# A nanobody against a Roadblock/LAMTOR2 domain

Our target was a Roadblock/LAMTOR2 domain-containing protein from Nitrososphaera sp. The site took in a stretch of strand, a nearby loop and parts of the flanking helices.

Target sequence: MDYSRLCEEISQIRDVIAAFVVDKGLLVALAAKPGAQAPDKERLFKILLQIHIMASIPKTNEDFAGPTEYVILQHSNMRVTIIHIGPDQELGIVSAEKPEPSAIIERAKALLRKG

Starting nanobody: QVQLVESGGGLVQAGGSLRLSCAASGRTDNVYAMGWFRQAPGKEREIVGAIHLVVVRTYYADSVRGRVTISRDYAQNTVYLQMNSLKPEDTAVYYCAASQSINDRRIPLESAYDYWGQGTQVTVSS

Predicted structure:
Amino acid sequence: MDYSRLCEEISQIRDVIAAFVVDKGLLVALAAKPGAQAPDKERLFKILLQIHIMASIPKTNEDFAGPTEYVILQHSNMRVTIIHIGPDQELGIVSAEKPEPSAIIERAKALLRKG
Amino acid sequence: QVQLVESGGGLVQAGGSLRLSCAASGRTDNVYAMGWFRQAPGKEREIVGAIHLVVVRTYYADSVRGRVTISRDYAQNTVYLQMNSLKPEDTAVYYCAASQSINDRRIPLESAYDYWGQGTQVTVSS
């Protein structure tokens, strides 16, 4: 698989800012949408470390819950999606989405306000 | 502002080896790739090779493949070009260049490079 071409194509999708592939902890492909604000290298390495940690944690429950398929981290201004694409291989997608809140999340937030 | 300073050029006999260095200084936080280019008299400037500073990726032009290696010193913001089995055709001014493009697929493209050194002369005698 040509991951650099894949990332470049994914970065062209509407609302996608960047895409990357990590293989055994090493960044092997990275592309950003033309004109997108890119973080400096210090910020980029911090983000990659955080993604590595988040991709590893759900694996501890796979004997119970089945294989982890993806992880979504939703910030107020962006979403990071991590997709497991092979052993120790992850595809990351950074998008500037403001998704519709799920009904479960909205109901939970309403219950929290009653307390 | 990024400043690039090449060193290590000189006169070498055919079949010999030479190691070029490029030190980057200034606002290097947004430099994602560094490359080596060369220009012989009367010819267009051409890529020799490039390295991405975050993604594990290098590129080498076909004319030098197997004879050159690009490496970096993470601590010193320095990139090296090791050239072996040198030929008279390798005689040129060698330029270091730096790119602010994060896309690793763009490292072979001269148009991706925003900053350029002044060059160092390499002369290979027969």
């Amino acid at each position: 698989m040509d991951y650099s071409r894949l990332c470049e194509e994914i970065s062209q999708i509407r609302d996608v800012i960047a895409a990357f592939v990590v293989d055994k902890g090493l960044l092997v492909a990275l592309a950003a949408k033309p004109g997108a604000q890119a973080p400096d290298k210090e910020r980029l390495f911090k983000i990659l470390l955080q993604i590595h940690i988040m991709a590893s944690i759900p694996k501890t429950n796979e004997d119970f819950a089945g294989p982890t398929e993806y992880v979504i981290l939703q910030h107020s201004n962006m979403r990071v999606t991590i997709i497991h694409i092979g052993p120790d291989q992850e595809l990351g997608i950074v998008s500037a989405e403001k998704p519709e809140p799920s009904a479960i999340i909205e109901r939970a937030k309403a219950l929290l306000r009653k307390g | 502002q990024v400043q690039l300073v090449e060193s290590g050029g000189g006169l070498v006999q055919a079949g010999g080896s030479l190691r070029l260095s490029c030190a980057a200084s200034g606002r290097t936080d947004n430099v994602y790739a560094m490359g080596w280019f060369r220009q012989a008299p009367g010819k267009e400037r051409e890529i020799v090779g490039a390295i991405h500073l975050v993604v594990v990726r290098t590129y080498y032009a076909d004319s030098v493949r197997g004879r050159v290696t690009i490496s970096r010193d993470y601590a010193q913001n320095t990139v090296y070009l090791q050239m072996n089995s040198l030929k008279p055709e390798d005689t040129a001014v060698y330029y270091c260049a730096a790119s602010q493009s994060i896309n690793d697929r763009r490292i072979p493209l001269e148009s991706a490079y925003d900053y350029w050194g002044q060059g160092t002369q390499v002369t290979v005698s027969s």

All structures and binding outcomes here were computer predictions, with nothing measured. Numbering ran sequentially along each chain, without an antibody scheme.

At the outset, the nanobody's CDR1 lay against target P39, D40 and K41. CDR2 rested on the target strand from L26 to L30 and reached helix residues L44 and F45. CDR3 followed the strand to target A32 and met helix residues S4, R5 and E8. Each design was made from, and compared with, the best so far, which I will call the parent.

## Along the target strand

S101->D with I102->L seemed to leave affinity intact. Binder position 101 had no lasting contact as either residue. The leucine kept isoleucine's packing on target L30 and A32 and added A31 and A38, while binder R105 gained a salt bridge to target D2. The extra contacts brought no clear predicted benefit, so the parent stayed.

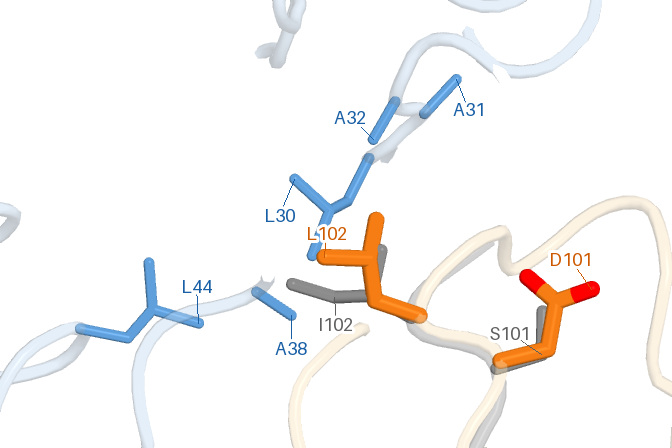
I102->L and S101->D are shown with target L30, A31, A32, A38 and L44, with old side chains gray, new ones orange and target residues blue. Dashes in these pictures mark polar contacts in a single prediction; only those that persist from model to model count as bonds in the text.

V55->L with D104->V likely disfavored complex formation, and heavily. In the parent, binder V55 lay across target L27 through L30. Binder D104 hydrogen-bonded to target S4 and the backbone of L30, and packed on A29. The variant could not be placed reliably, so crowding by leucine and the loss of aspartate's polar side chain were both only possible explanations.

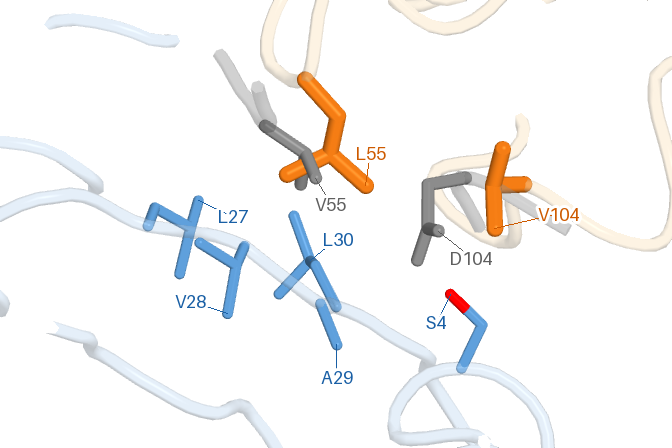
V55->L and D104->V are shown with target S4 and L27 through L30.

## CDR1 and the target loop

For the D29->E and L53->N variant, the predicted strength of binding shrank. Binder D29 had packed on target D40, despite their like charges, and hydrogen-bonded with K41. The longer glutamate only grazed them, and binder V31 lost its backbone bond to K41. CDR2 position 53 hardly reached the target before or after. A loosened CDR1 was a plausible cause, though the edits were not separated.

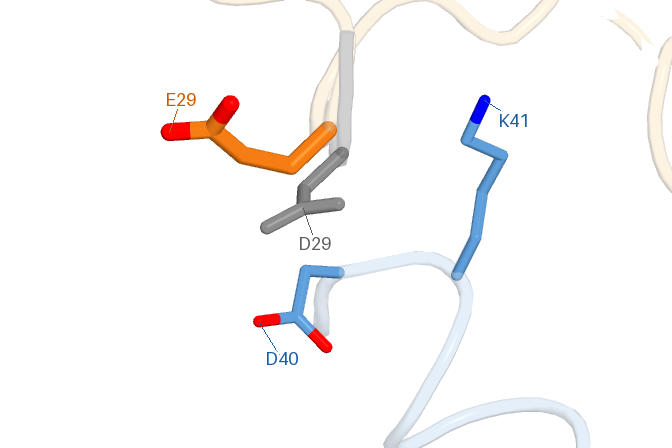
D29->E is shown with target D40 and K41.

D29->S with Y32->S had a strongly unfavorable effect on modelled binding, and no dependable pose emerged. Binder Y32 had packed on target K41 and hydrogen-bonded to the backbone of P39. A short serine could hardly span that distance, but the simultaneous change at 29 might also have mattered.

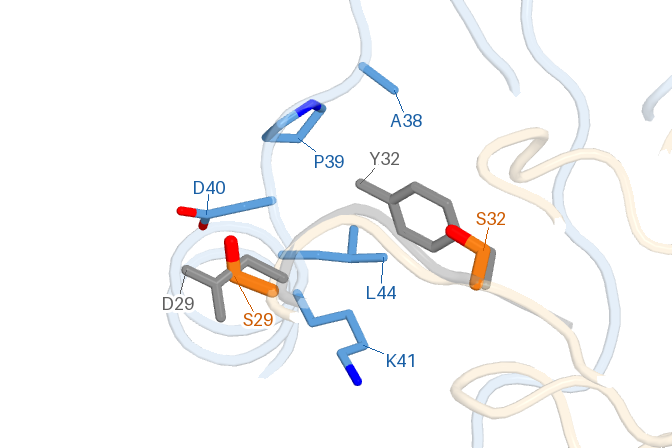
D29->S and Y32->S are shown with target A38 through K41 and L44.

With N30->Y and R105->Q in place, predicted binding was stronger than for the parent. In CDR1, the tyrosine kept asparagine's contact with target D40 and added P39, a natural partner for an aromatic ring. In CDR3, glutamine kept its packing on target S4. It gave up arginine's salt bridge to E8, but also escaped the like charge of target R5. Binder D29 lost one of its bonds to target K41. Either edit could have supplied the gain, and both went into the new parent.

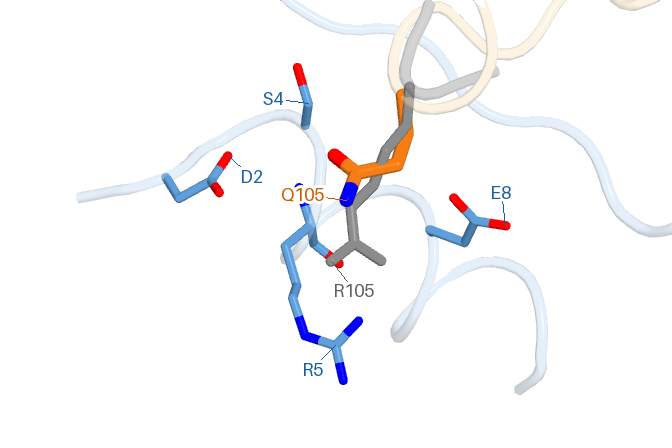
R105->Q is shown with target D2, S4, R5 and E8.

## The middle of CDR3

D29->E with D104->V gave a much worse predicted binder. This time glutamate kept the backbone pairing with target K41. Valine kept its backbone pairing with target L30, but lost the additional bond to that residue, the bond to S4 and the packing on A29. Binder Y32 and I102 picked up contacts with target A38, evidently without compensating. The lost contacts pointed toward position 104.

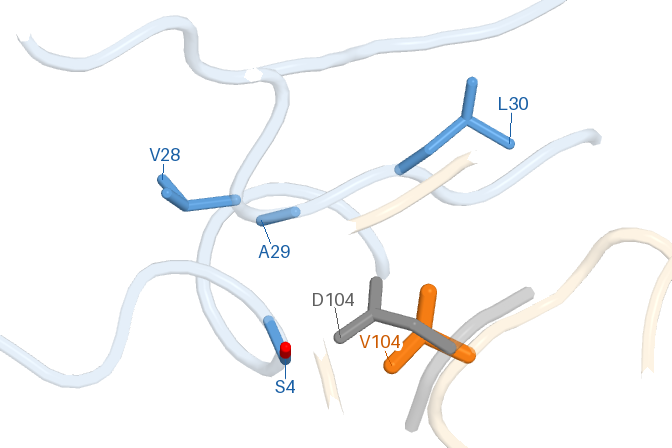
D104->V is shown with target S4 and V28 through L30.

D104->F, on its own, seemed to diminish affinity sharply, which isolated that position. Phenylalanine only brushed target S4 and L30. Other contacts went too: binder V54 with target F45, binder I102 with target A32, and the salt bridge from binder R106 to target E8. I would infer that the small, hydrogen-bonding aspartate helped seat the whole loop.

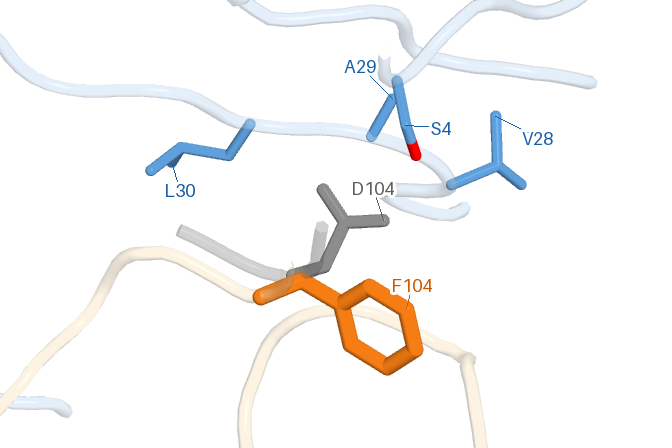
D104->F is shown with target S4 and V28 through L30.

N103->Y likely disfavored complex formation by a wide margin. Like asparagine, tyrosine packed on target A31 and bonded to the backbone of A32, and it added packing on A32. Around it, however, binder D104 lost target S4, binder V55 lost target A29, and binder I102 traded target A32 for A38. Binder Q105 gained a bond to S4. The bulky ring may have nudged its neighbors out of position.

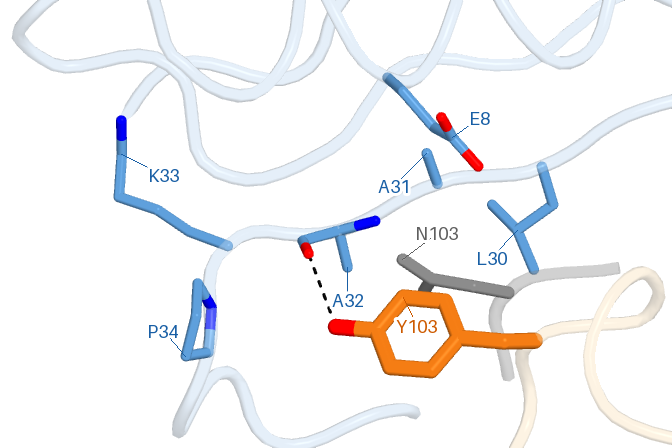
N103->Y is shown with target E8 and L30 through P34.

For the D29->F and N103->T variant, computed binding strength fell steeply. Phenylalanine removed the like charge beside target D40 and kept the backbone pairing with K41. Threonine preserved asparagine's contacts with target A31 and A32. Binder D104 slipped off target A29, but the contacts did not explain so large a drop.

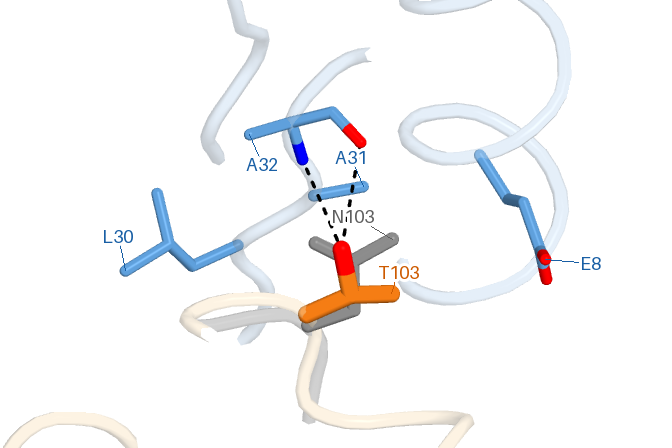
N103->T is shown with target E8 and L30 through A32.

Y30->K with D104->N had an unfavorable effect on predicted binding. Lysine exchanged tyrosine's packing on target P39 for a bond to the backbone of A38. Asparagine kept the hydrogen bonds to target S4 and L30, but lost the negative charge and the packing on A29. The decline was milder than with valine or phenylalanine at 104, consistent with those bonds mattering, although either edit could have caused it. The parent remained the design carrying Y30 and Q105.

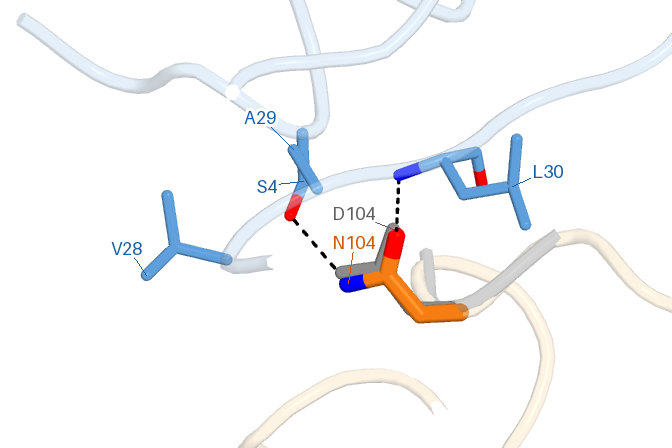
D104->N is shown with target S4 and V28 through L30.

## CDR3 against the helix

With Q105->L in place, modelled binding was stronger than for the parent. Glutamine had packed only on target S4, whereas leucine reached E8 as well. A glutamate has a hydrocarbon stem beneath its charged tip, and leucine may have covered that surface while bringing no charge near target R5. This edit was carried forward.

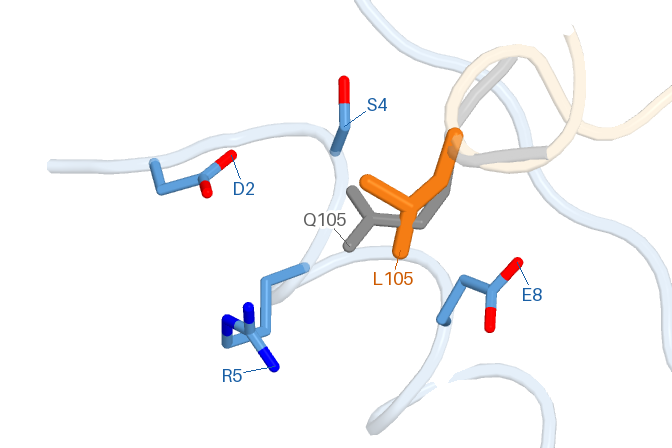
Q105->L is shown with target D2, S4, R5 and E8.

R106->I made a worse predicted binder. Arginine had formed a salt bridge with target E8, and isoleucine found no stable contact. So a hydrophobic side chain suited binder position 105, while its neighbor apparently needed reach and a positive charge.

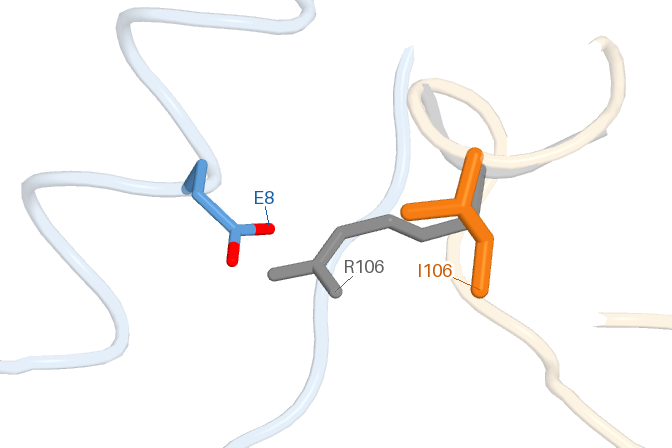
R106->I is shown with target E8.

## CDR2 and its neighboring loops

L53->G seemed to diminish affinity greatly, leaving no trustworthy pose. Binder L53 had only skimmed target K41 and F45, so direct contacts did not account for this. Perhaps leucine supported the shape of CDR2, which a flexible glycine could not.

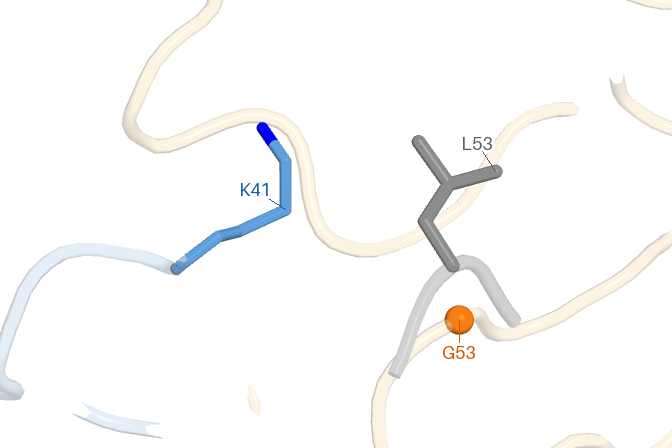
L53->G is shown with target K41, with the variant laid onto the parent's pose.

V56->P with L105->R likely disfavored complex formation severely. Binder V56 had packed on target L26 and paired its backbone with L27. Proline, which lacks a backbone amide hydrogen, lost both interactions. Arginine regained the salt bridge to target E8, along with the like charge of R5. Binder V55 also lost target L30, and binder Y32 lost target L44. Broken strand pairing was a reasonable suspect, but the returning arginine could have contributed.

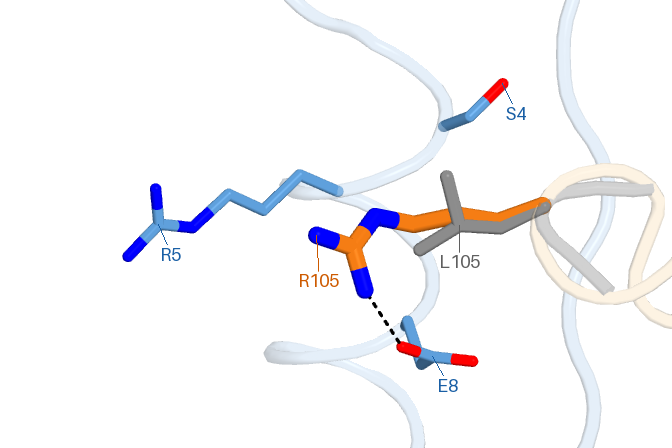
L105->R is shown with target S4, R5 and E8.

For the Y30->H and Y32->F variant, the predicted strength of binding persisted. Histidine kept the packing on target P39 and D40 and added a bond to the backbone of A38. Phenylalanine lost the hydrogen bond to target P39 and the contact with L44, but packed on A38 and K41. The hydroxyl of binder Y32 thus looked dispensable, at least alongside histidine. With no clear gain, the parent stayed.

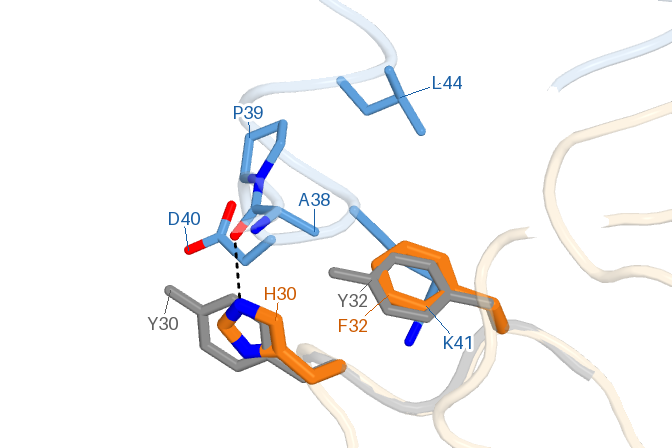
Y30->H and Y32->F are shown with target A38 through K41 and L44.

## The interface as a whole

The best design differed from the start by N30->Y and R105->L, the latter reached through glutamine. It had a confidently modelled interface and was predicted to bind better than the starting nanobody.

Final nanobody: QVQLVESGGGLVQAGGSLRLSCAASGRTDYVYAMGWFRQAPGKEREIVGAIHLVVVRTYYADSVRGRVTISRDYAQNTVYLQMNSLKPEDTAVYYCAASQSINDLRIPLESAYDYWGQGTQVTVSS

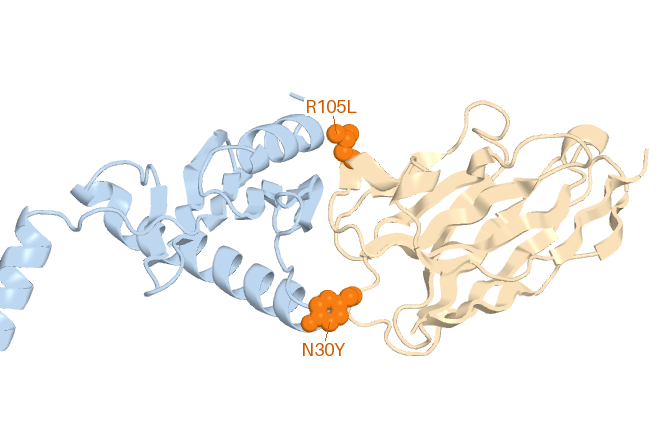
The final complex is shown with the target pale blue, the binder pale orange and the side chains that differ from the start as orange spheres.

So what did this target want? In CDR3, the predictions favored a small, hydrogen-bonding aspartate at 104, facing target S4 and L30, and asparagine at 103 beside target A31 and A32. Against the helix, they favored leucine at 105 and arginine at 106, the latter pairing with target E8. Position 102 accepted either isoleucine or leucine.

In CDR2, the favored design kept valines at 54, 55 and 56 on the target's hydrophobic surface, with backbone pairing to target L27 and leucine at 53. In CDR1, it had aromatic rings at 30 and 32 against the target loop, and kept D29 among the backbone bonds to target K41.

The predictions argued against bulky rings at 103 or 104, losing the arginine at 106, and glycine at 53. On evidence from paired edits only, they also discouraged valine at 104, proline at 56, leucine at 55, serine at 32 and replacing D29.